# Substitutions in a minibinder against a BamE domain-containing protein

Target, outer membrane protein assembly factor BamE domain-containing protein: MTKSGFLATLATALASALLPACDIVNLPQIKPGITTATEVLERMGEPGFRHWNDDGTATWEYSRQPAGVHCYMISFDRQQVVARLEQVLGDEYYARVRPGMSKDDIRRLLGTPGSRTMFDNLREEIWEWRIESLLPSEETYFMVHFDTAHGAVKKSSKRTEPKA

Starting minibinder, 81 residues: MKKKYSKKFYEIEKKAKEEGLSSEEIVKEALKILGMTLDEFKKLGVKTEPFGPDEGRPKTEAEYIEVNLKKYFNALDFKLE

Here is the predicted structure of the unmutated complex.
């Protein structure tokens, strides 16, 4: 409504559009077995979230949610050298979602969702990620449904809708 | 599409874009499809939260209710299965 609010919204939209271009340049530079955590920070910036693994190593989450359709996970070995670089929003990862998994399990698998919705009356919580669509005229979402009593996965699903 | 609630909400959004409907008007049309009042919908306890910094987060109650109605319509598709 105000000019300040319009400019802030426009600046946010432009920043979201620039991240995929940076990923195209930076991701090929991340080489497992070679690239250090310091180099990842230099090229990718601070991760949005840091996961600590049971073996004491770290996995850094670079989510492009909710505006983008990717989430990159960069895992390090004990010498803080990249061991793996993964784009986790893909069919091989969705197939690993199983009933009974915890919210932490899902966050470690798919990263931070773009949104979550609590349905108190249904005793459900649904996490949603924006994912790549088959057609550029469509938007596709992957969803994980949790029961609220135990925070455990009930099922997963996909939804596709025409772009507005 | 009477078997897909998500499609019904999309039709409201398309109409809203073409006719310039406000969030209040979108909410009214969505509630009509559900056959419930706003108070009845609020009692369902639908709450949506984005993660991270919230650019584009709803700024009015009507906008927030609209978001929750869209999520509810999408959730209803899974109850039909």
């Amino acid at each position: 409504m105000t000019k300040s609010g319009f400019l802030a919204t426009l600046a946010t939209a432009l920043a979201s559009a620039l991240l995929p271009a940076c990923d195209i340049v930076n991701l090929p530079q991340i080489k497992p077995g070679i690239t250090t955590a310091t180099e990842v920070l230099e090229r990718m910036g601070e991760p949005g979230f840091r996961h600590w693994n049971d073996d004491g190593t770290a996995t850094w989450e670079y989510s492009r949610q909710p505006a983008g359709v990717h989430c990159y996970m960069i895992s390090f070995d004990r010498q803080q050298v990249v061991a793996r670089l993964e784009q986790v929003l893909g069919d091989e990862y969705y197939a690993r979602v199983r009933p009974g998994m915890s919210k932490d399990d899902i966050r470690r698998l798919l990263g931070t969702p773009g949104s979550r919705t609590m349905f108190d009356n249904l005793r459900e919580e649904i996490w949603e990620w924006r994912i790549e669509s088959l057609l550029p005229s469509e938007e596709t979402y992957f969803m994980v449904h949790f029961d609220t009593a135990h925070g455990a996965v009930k099922k997963s699903s996909k939804r596709t809708e025409p772009k507005a | 599409m009477k078997k897909k609630y998500s499609k019904k909400f999309y039709e409201i959004e398309k109409k809203a874009k073409e006719e310039g409907l406000s969030s209040e008007e979108i909410v009214k049309e969505a509630l009509k499809i559900l056959g419930m009042t706003l108070d009845e919908f609020k009692k369902l306890g639908v709450k949506t939260e984005p993660f991270g910094p919230d650019e584009g987060r709803p700024k009015t109650e009507a906008e927030y209710i609209e978001v929750n109605l869209k999520k509810y319509f999408n959730a209803l598709d899974f109850k039909l299965e």

The site lay mainly on the target's β-strands. In the starting design, the binder strand from V46 to F51 ran alongside target residues S115 to F119 and made backbone hydrogen bonds to R116 and M118. The binder's fourth helix covered the adjoining surface, where target F119 and M143 offered nonpolar contacts near the charged E128, R159 and E161.

All structures and binding effects described here were computed, not measured. Each mutant was compared with the parent, meaning the best design up to that point, and all substitutions were in the binder.

## 1. K47R/A75E

Binder K47, in the strand, made a backbone hydrogen bond to target M118, while A75, in the fourth helix, rested on target F119. The mutant's predicted interface was about as good as the parent's. R47 added packing against target M118 and a salt bridge to D120. E75 touched target F119 and L122 but sat near the like-charged E124, and binder K71 lost its hydrogen bond to target S115. Opposing effects may have cancelled.

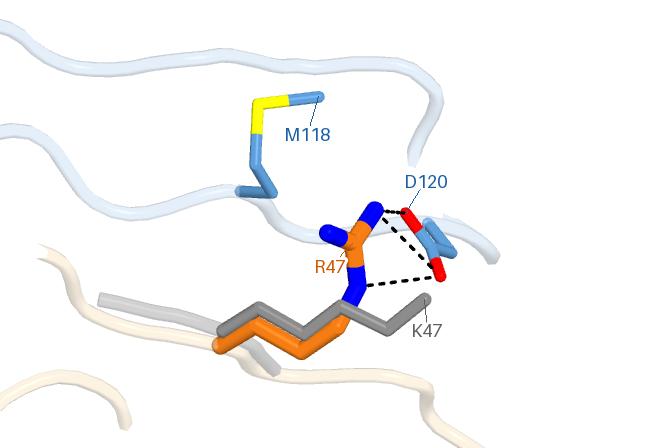
K47R beside target M118 and D120, with the old side chain in gray, the new one in orange and target residues in blue. Throughout, dashed lines are the polar contacts of just the one model drawn; the discussion ignores those that don't recur across predictions.

## 2. K47V

Valine replaced the same lysine, whose backbone paired with target M118. The computed outcome was a large loss of binding. The mutant could not be placed reliably on the target, so no contacts could be assigned. Since valine generally suits strands, the loss may reflect a need for a long or positive side chain here.

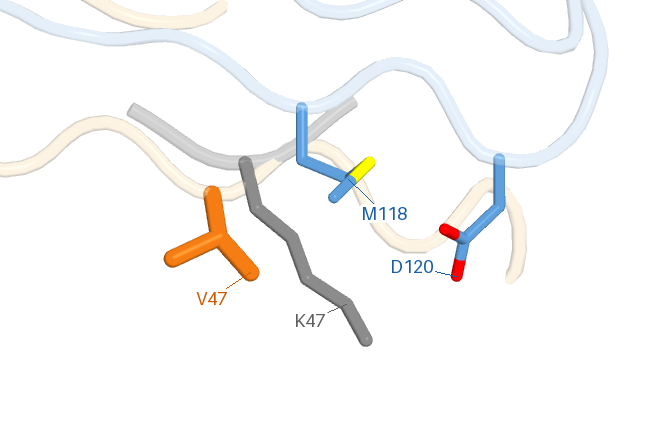
K47V with target M118 and D120.

## 3. F78L

Binder F78, in the fourth helix, lay against target M143, H145 and S157. Leucine kept predicted affinity at the parent's level. L78 retained only the contact with M143, suggesting that nonpolar cover of this methionine mattered more than the ring's wider reach.

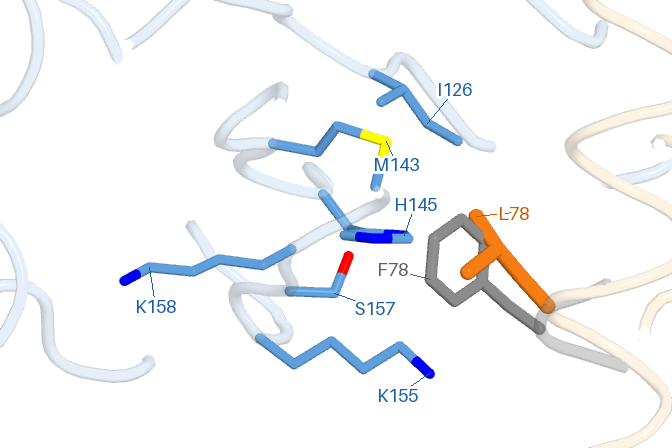
F78L among target I126, M143, H145 and S157.

## 4. F78Y

Tyrosine added a hydroxyl to the ring that contacted target M143, H145 and S157. Carrying F78Y, the binder formed a modelled interaction that matched the parent's. Y78 kept target M143 and H145 and exchanged S157 for I126, while binder E13 was no longer close to the like-charged target E161. The patch appeared to accept either ring.

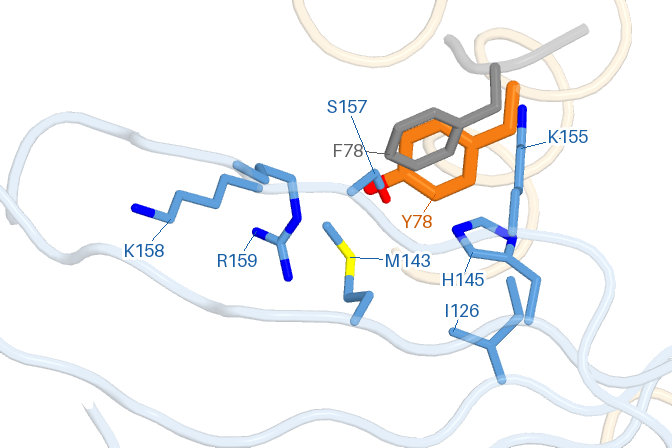
F78Y among target I126, M143, H145 and S157.

## 5. L44Y/A75M

Binder L44, in the third helix, met target N121 through packing and a backbone hydrogen bond, and A75 touched target F119. The predicted interface was far worse than the parent's. No dependable bound arrangement emerged. Either larger side chain could have crowded the region around target F119 and N121, but neither was tested alone.

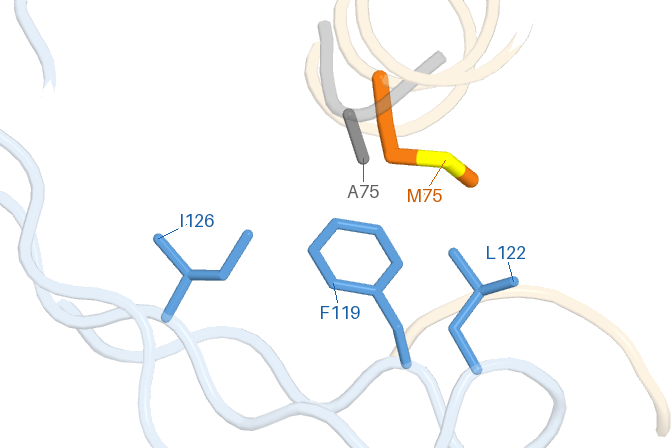
A75M with target F119, L122 and I126.

## 6. K47R

Arginine again replaced the lysine paired with target M118, this time with A75 unchanged. The outcome was a predicted gain in binding, and the mutant became the parent. R47 preserved the backbone bond, lay along target M118 and formed a salt bridge with D120. Its length and broad guanidinium group probably let it serve both partners. By comparison, A75E appeared to have erased this benefit in mutant 1.

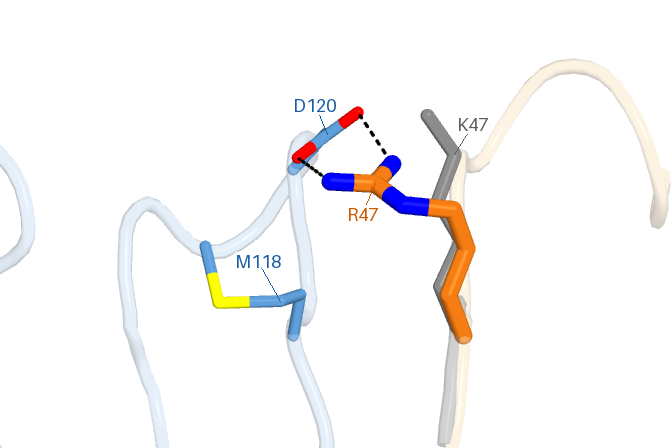
K47R with target M118 and D120.

## 7. K14E/N74I

Binder K14, in the first helix, had no persistent target contact, whereas N74, in the fourth, leaned on target R159. Relative to the parent, the pair raised predicted affinity, and both substitutions were carried forward. E14 remained out of contact, I74 still met R159, and binder Y10 gained packing against target E161. Isoleucine may have suited the arginine's aliphatic stem, but an indirect effect of the charge reversal at position 14 could not be excluded.

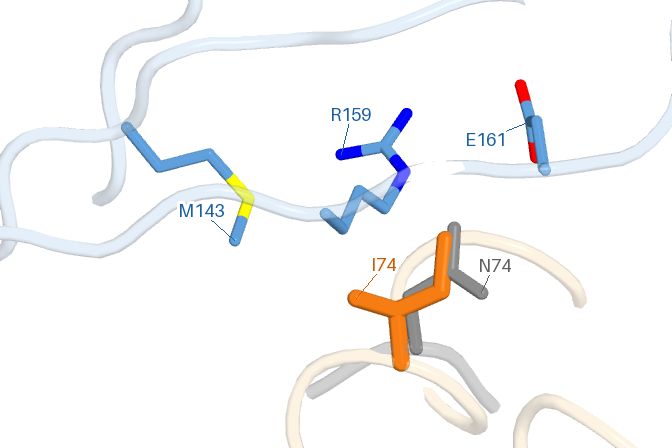
N74I with target M143, R159 and E161.

## 8. K17R/E49M

Binder K17, in the first helix, grazed target K163 and A164. In the strand, E49 held target R116 by a backbone hydrogen bond and a salt bridge. With both substitutions, the modelled interaction was about as strong as the parent's. R17 only brushed A164, while M49 kept the backbone bond and lay against R116. Nonpolar contact may have compensated for the lost charge pair.

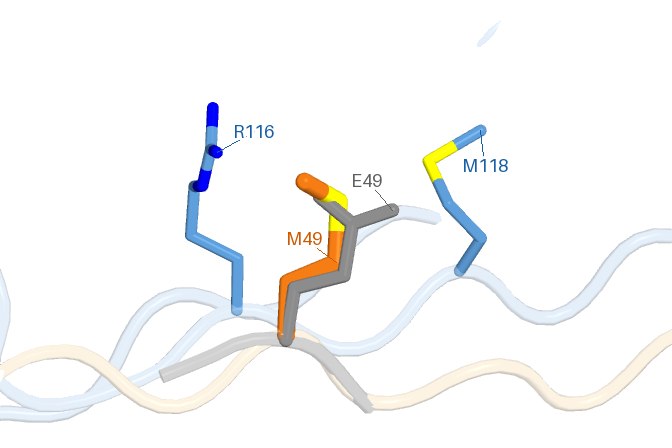
E49M with target R116 and M118.

## 9. F78K/E81D

In this parent, binder F78 contacted target M143, H145, K155 and S157, and the terminal E81 formed a salt bridge with K155. The predicted interface was comparable to the parent's. K78 packed against target M143, H145 and S157 and made hydrogen bonds to K155 and the K158 backbone, while D81 lost the salt bridge. Binder Y72 gained target L122, and binder F51 lost target T112. Lysine's methylene chain plausibly stood in for the ring.

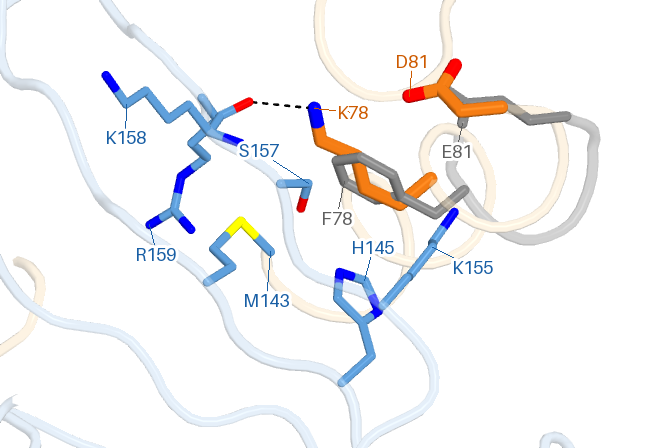
F78K/E81D with target M143, H145, K155, S157 and K158.

## 10. F51I/K71T

Binder F51 covered target T112 through R116 and made a backbone hydrogen bond to G114. In the fourth helix, K71 lay across target T117 and F119 and formed a salt bridge with E128, close to the like-charged R159. The outcome was a large predicted loss of binding. I51 kept most of the ring's contacts, but T71 touched only T117. Losing the reach to E128 and F119 seemed the likelier cause, although the substitutions were not separated.

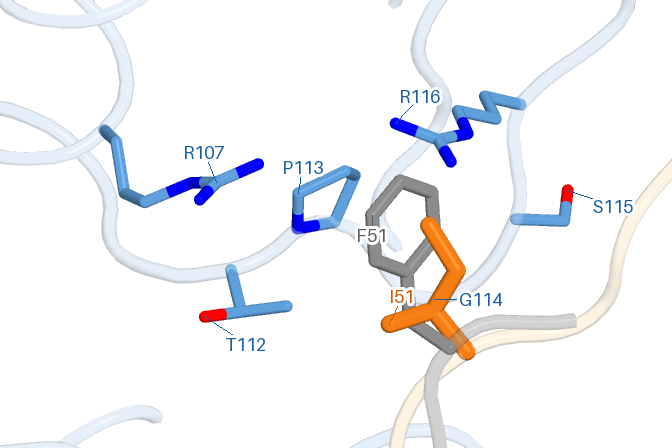
F51I with target T112 through R116.

## 11. Y72F/I74K

Binder Y72 and I74, both in the fourth helix, contacted target F119 and R159, respectively. Against the parent, the pair sharply lowered predicted affinity. F72 kept F119, and K74 gained a salt bridge to target E128 while staying against R159. However, binder Y10, L44 and K71 lost their packing on target E161, N121 and F119, respectively. An added positive charge near binder K71 and target R159 may have disturbed the helix's seating, though the missing hydroxyl could also have contributed.

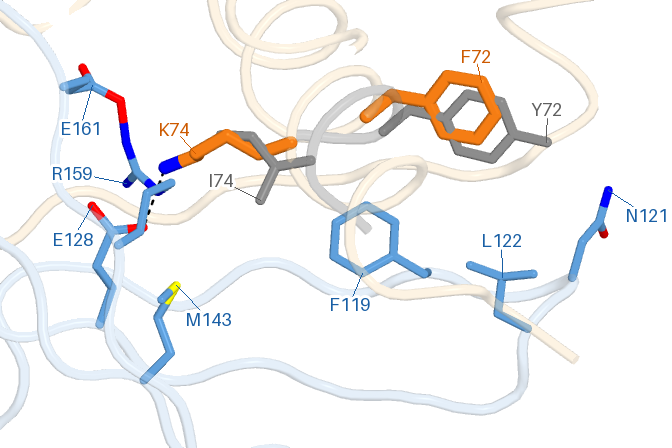
Y72F/I74K with target F119, N121, E128 and R159.

## 12. E49D

Aspartate shortened the acidic side chain that paired with target R116. Carrying E49D, the binder was predicted to interact about as strongly as the parent. D49 lost the salt bridge but kept the backbone hydrogen bond. As in mutant 8, the charge pair appeared dispensable while the strands stayed paired.

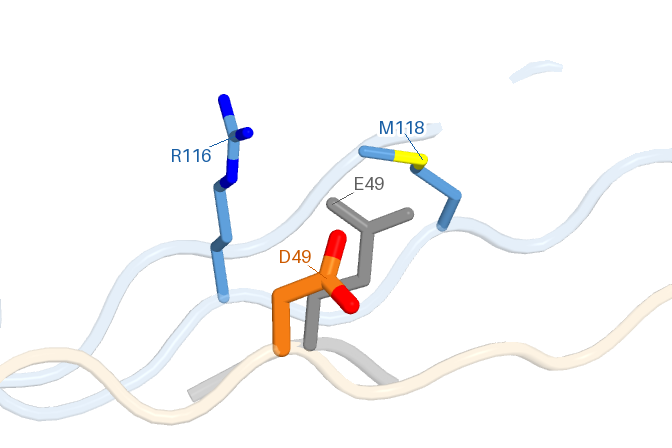
E49D with target R116 and M118.

## 13. P50F

Binder P50, within the strand, made only glancing contact with target G114 and S115. The computed outcome was a gain in binding, and P50F was carried forward. F50 packed against target S115, and binder Y72 gained a hydrogen bond to target N121 and contact with L122. Proline lacks an amide hydrogen and fits strands poorly, so its removal may have improved the binder's seating while the ring added contact surface.

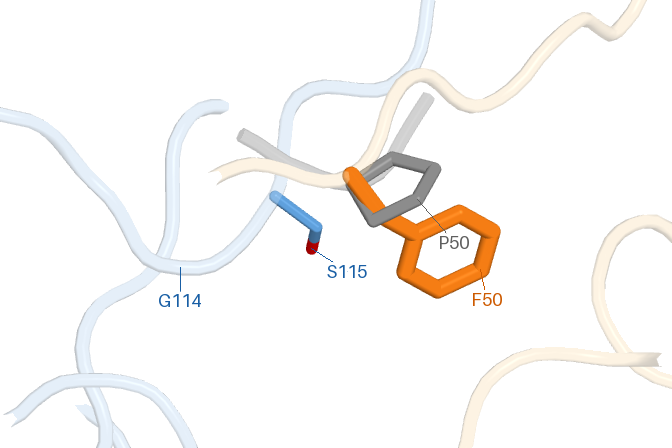
P50F with target G114 and S115.

## 14. Y10Q

Binder Y10, in the first helix, rested on target E161 and P162. Glutamine left predicted affinity at the parent's level. Q10 scarcely reached either residue, which suggested that this peripheral aromatic contact contributed little.

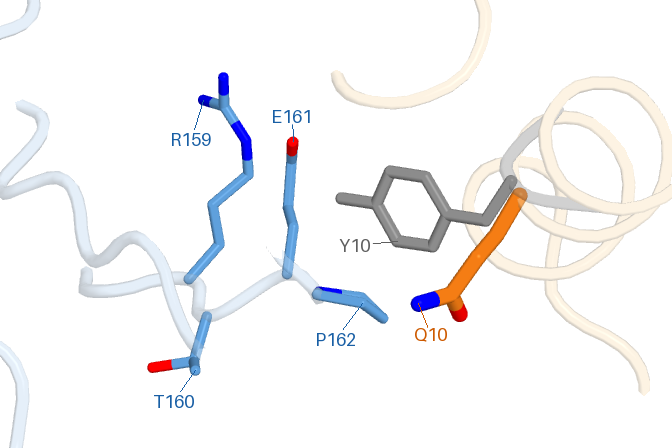
Y10Q with target R159 through P162.

## 15. E49R/F51D

Binder E49 packed against target R116 and formed a salt bridge with it, while F51 spanned target T112 through R116. The double mutant's modelled interaction matched the parent's. R49 placed a like charge beside R116, but D51 took over the salt bridge, retaining packing only with T112. Both backbone hydrogen bonds survived. Near target E161, binder Y10 gained a hydrogen bond and binder E13 was no longer close. The relocated charge pair may have helped offset the losses.

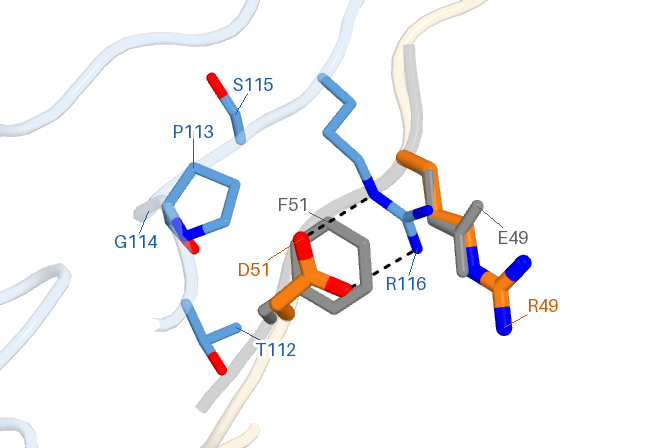
E49R/F51D with target T112 through R116.

## 16. E55M

Binder E55, in a loop, skimmed target P66 and A67. The predicted interface of E55M was on a par with the parent's. M55 settled against target A67, and binder Y10 gained a hydrogen bond to target E161. A small contact between loops probably buried too little surface to matter.

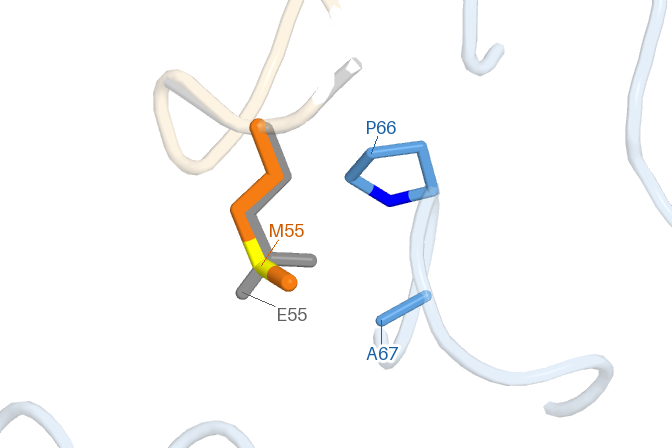
E55M with target P66 and A67.

## 17. E81D

The binder's last residue, E81, formed a salt bridge with target K155. Shortening it produced no real change in predicted binding. D81 had no lasting target contact, consistent with a terminal, probably solvent-exposed charge pair being worth little.

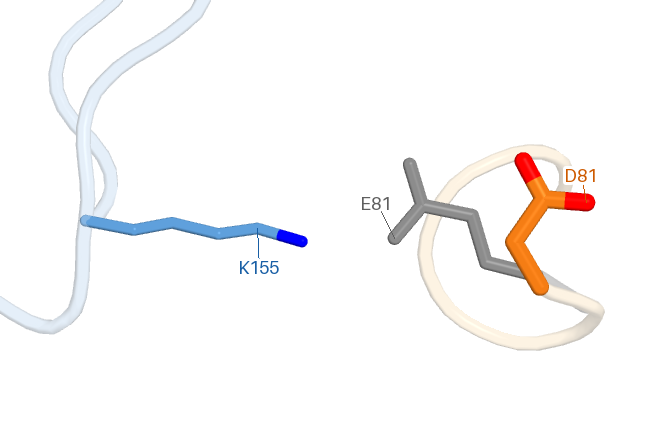
E81D with target K155.

## 18. Y72T/E81Q

Binder Y72 contacted target F119 and L122 and made a hydrogen bond to N121, while E81 paired with target K155. With the parent as baseline, predicted affinity was essentially unchanged. T72 only grazed F119, and Q81 made no stable contact. Binder L44 also lost its packing and backbone bond with target N121, and binder G45 its backbone bond with target D120. The contacts did not explain why these losses were tolerated.

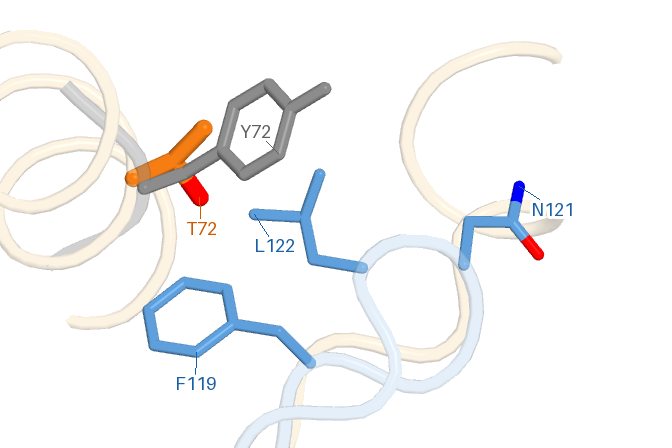
Y72T with target F119, N121 and L122.

## Final design and target preferences

The best design carried K14E/K47R/P50F/N74I and was predicted to bind far better than the starting design, with a confidently modelled interface.

Final sequence: MKKKYSKKFYEIEEKAKEEGLSSEEIVKEALKILGMTLDEFKKLGVRTEFFGPDEGRPKTEAEYIEVNLKKYFIALDFKLE

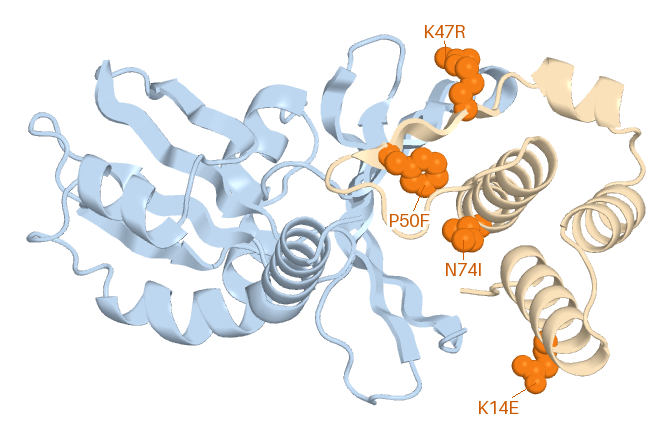
The whole final complex, with the target in pale blue, the binder in pale orange and the side chains that differ from the start as orange spheres.

The predictions favored a binder strand paired with target M118, R116 and G114 through the backbones of positions 47, 49 and 51. Arginine was preferred at 47, where it reached target M118 and D120, and phenylalanine was preferred to proline at 50. Side-chain identity mattered less at 49, and aspartate was tolerated at 51 alongside E49R.

In the fourth helix, the favored arrangement had a long, positive K71 reaching target F119 and E128, a small A75 against target F119, and a nonpolar I74 against target R159. Support for these choices came from double mutants, and the gain with I74 was shared with K14E. Position 78 accepted aromatic, leucine or lysine side chains, all of which maintained contact with target M143. The substitutions tried at peripheral positions 10, 17, 55 and 81 made little predicted difference.

The predictions argued strongly against K47V and the pairs L44Y/A75M, F51I/K71T and Y72F/I74K, and more mildly against an acid at 75 near target E124. Overall, they favored adding side-chain contact along the paired strand while preserving the fit of the helix over target F119 and E128.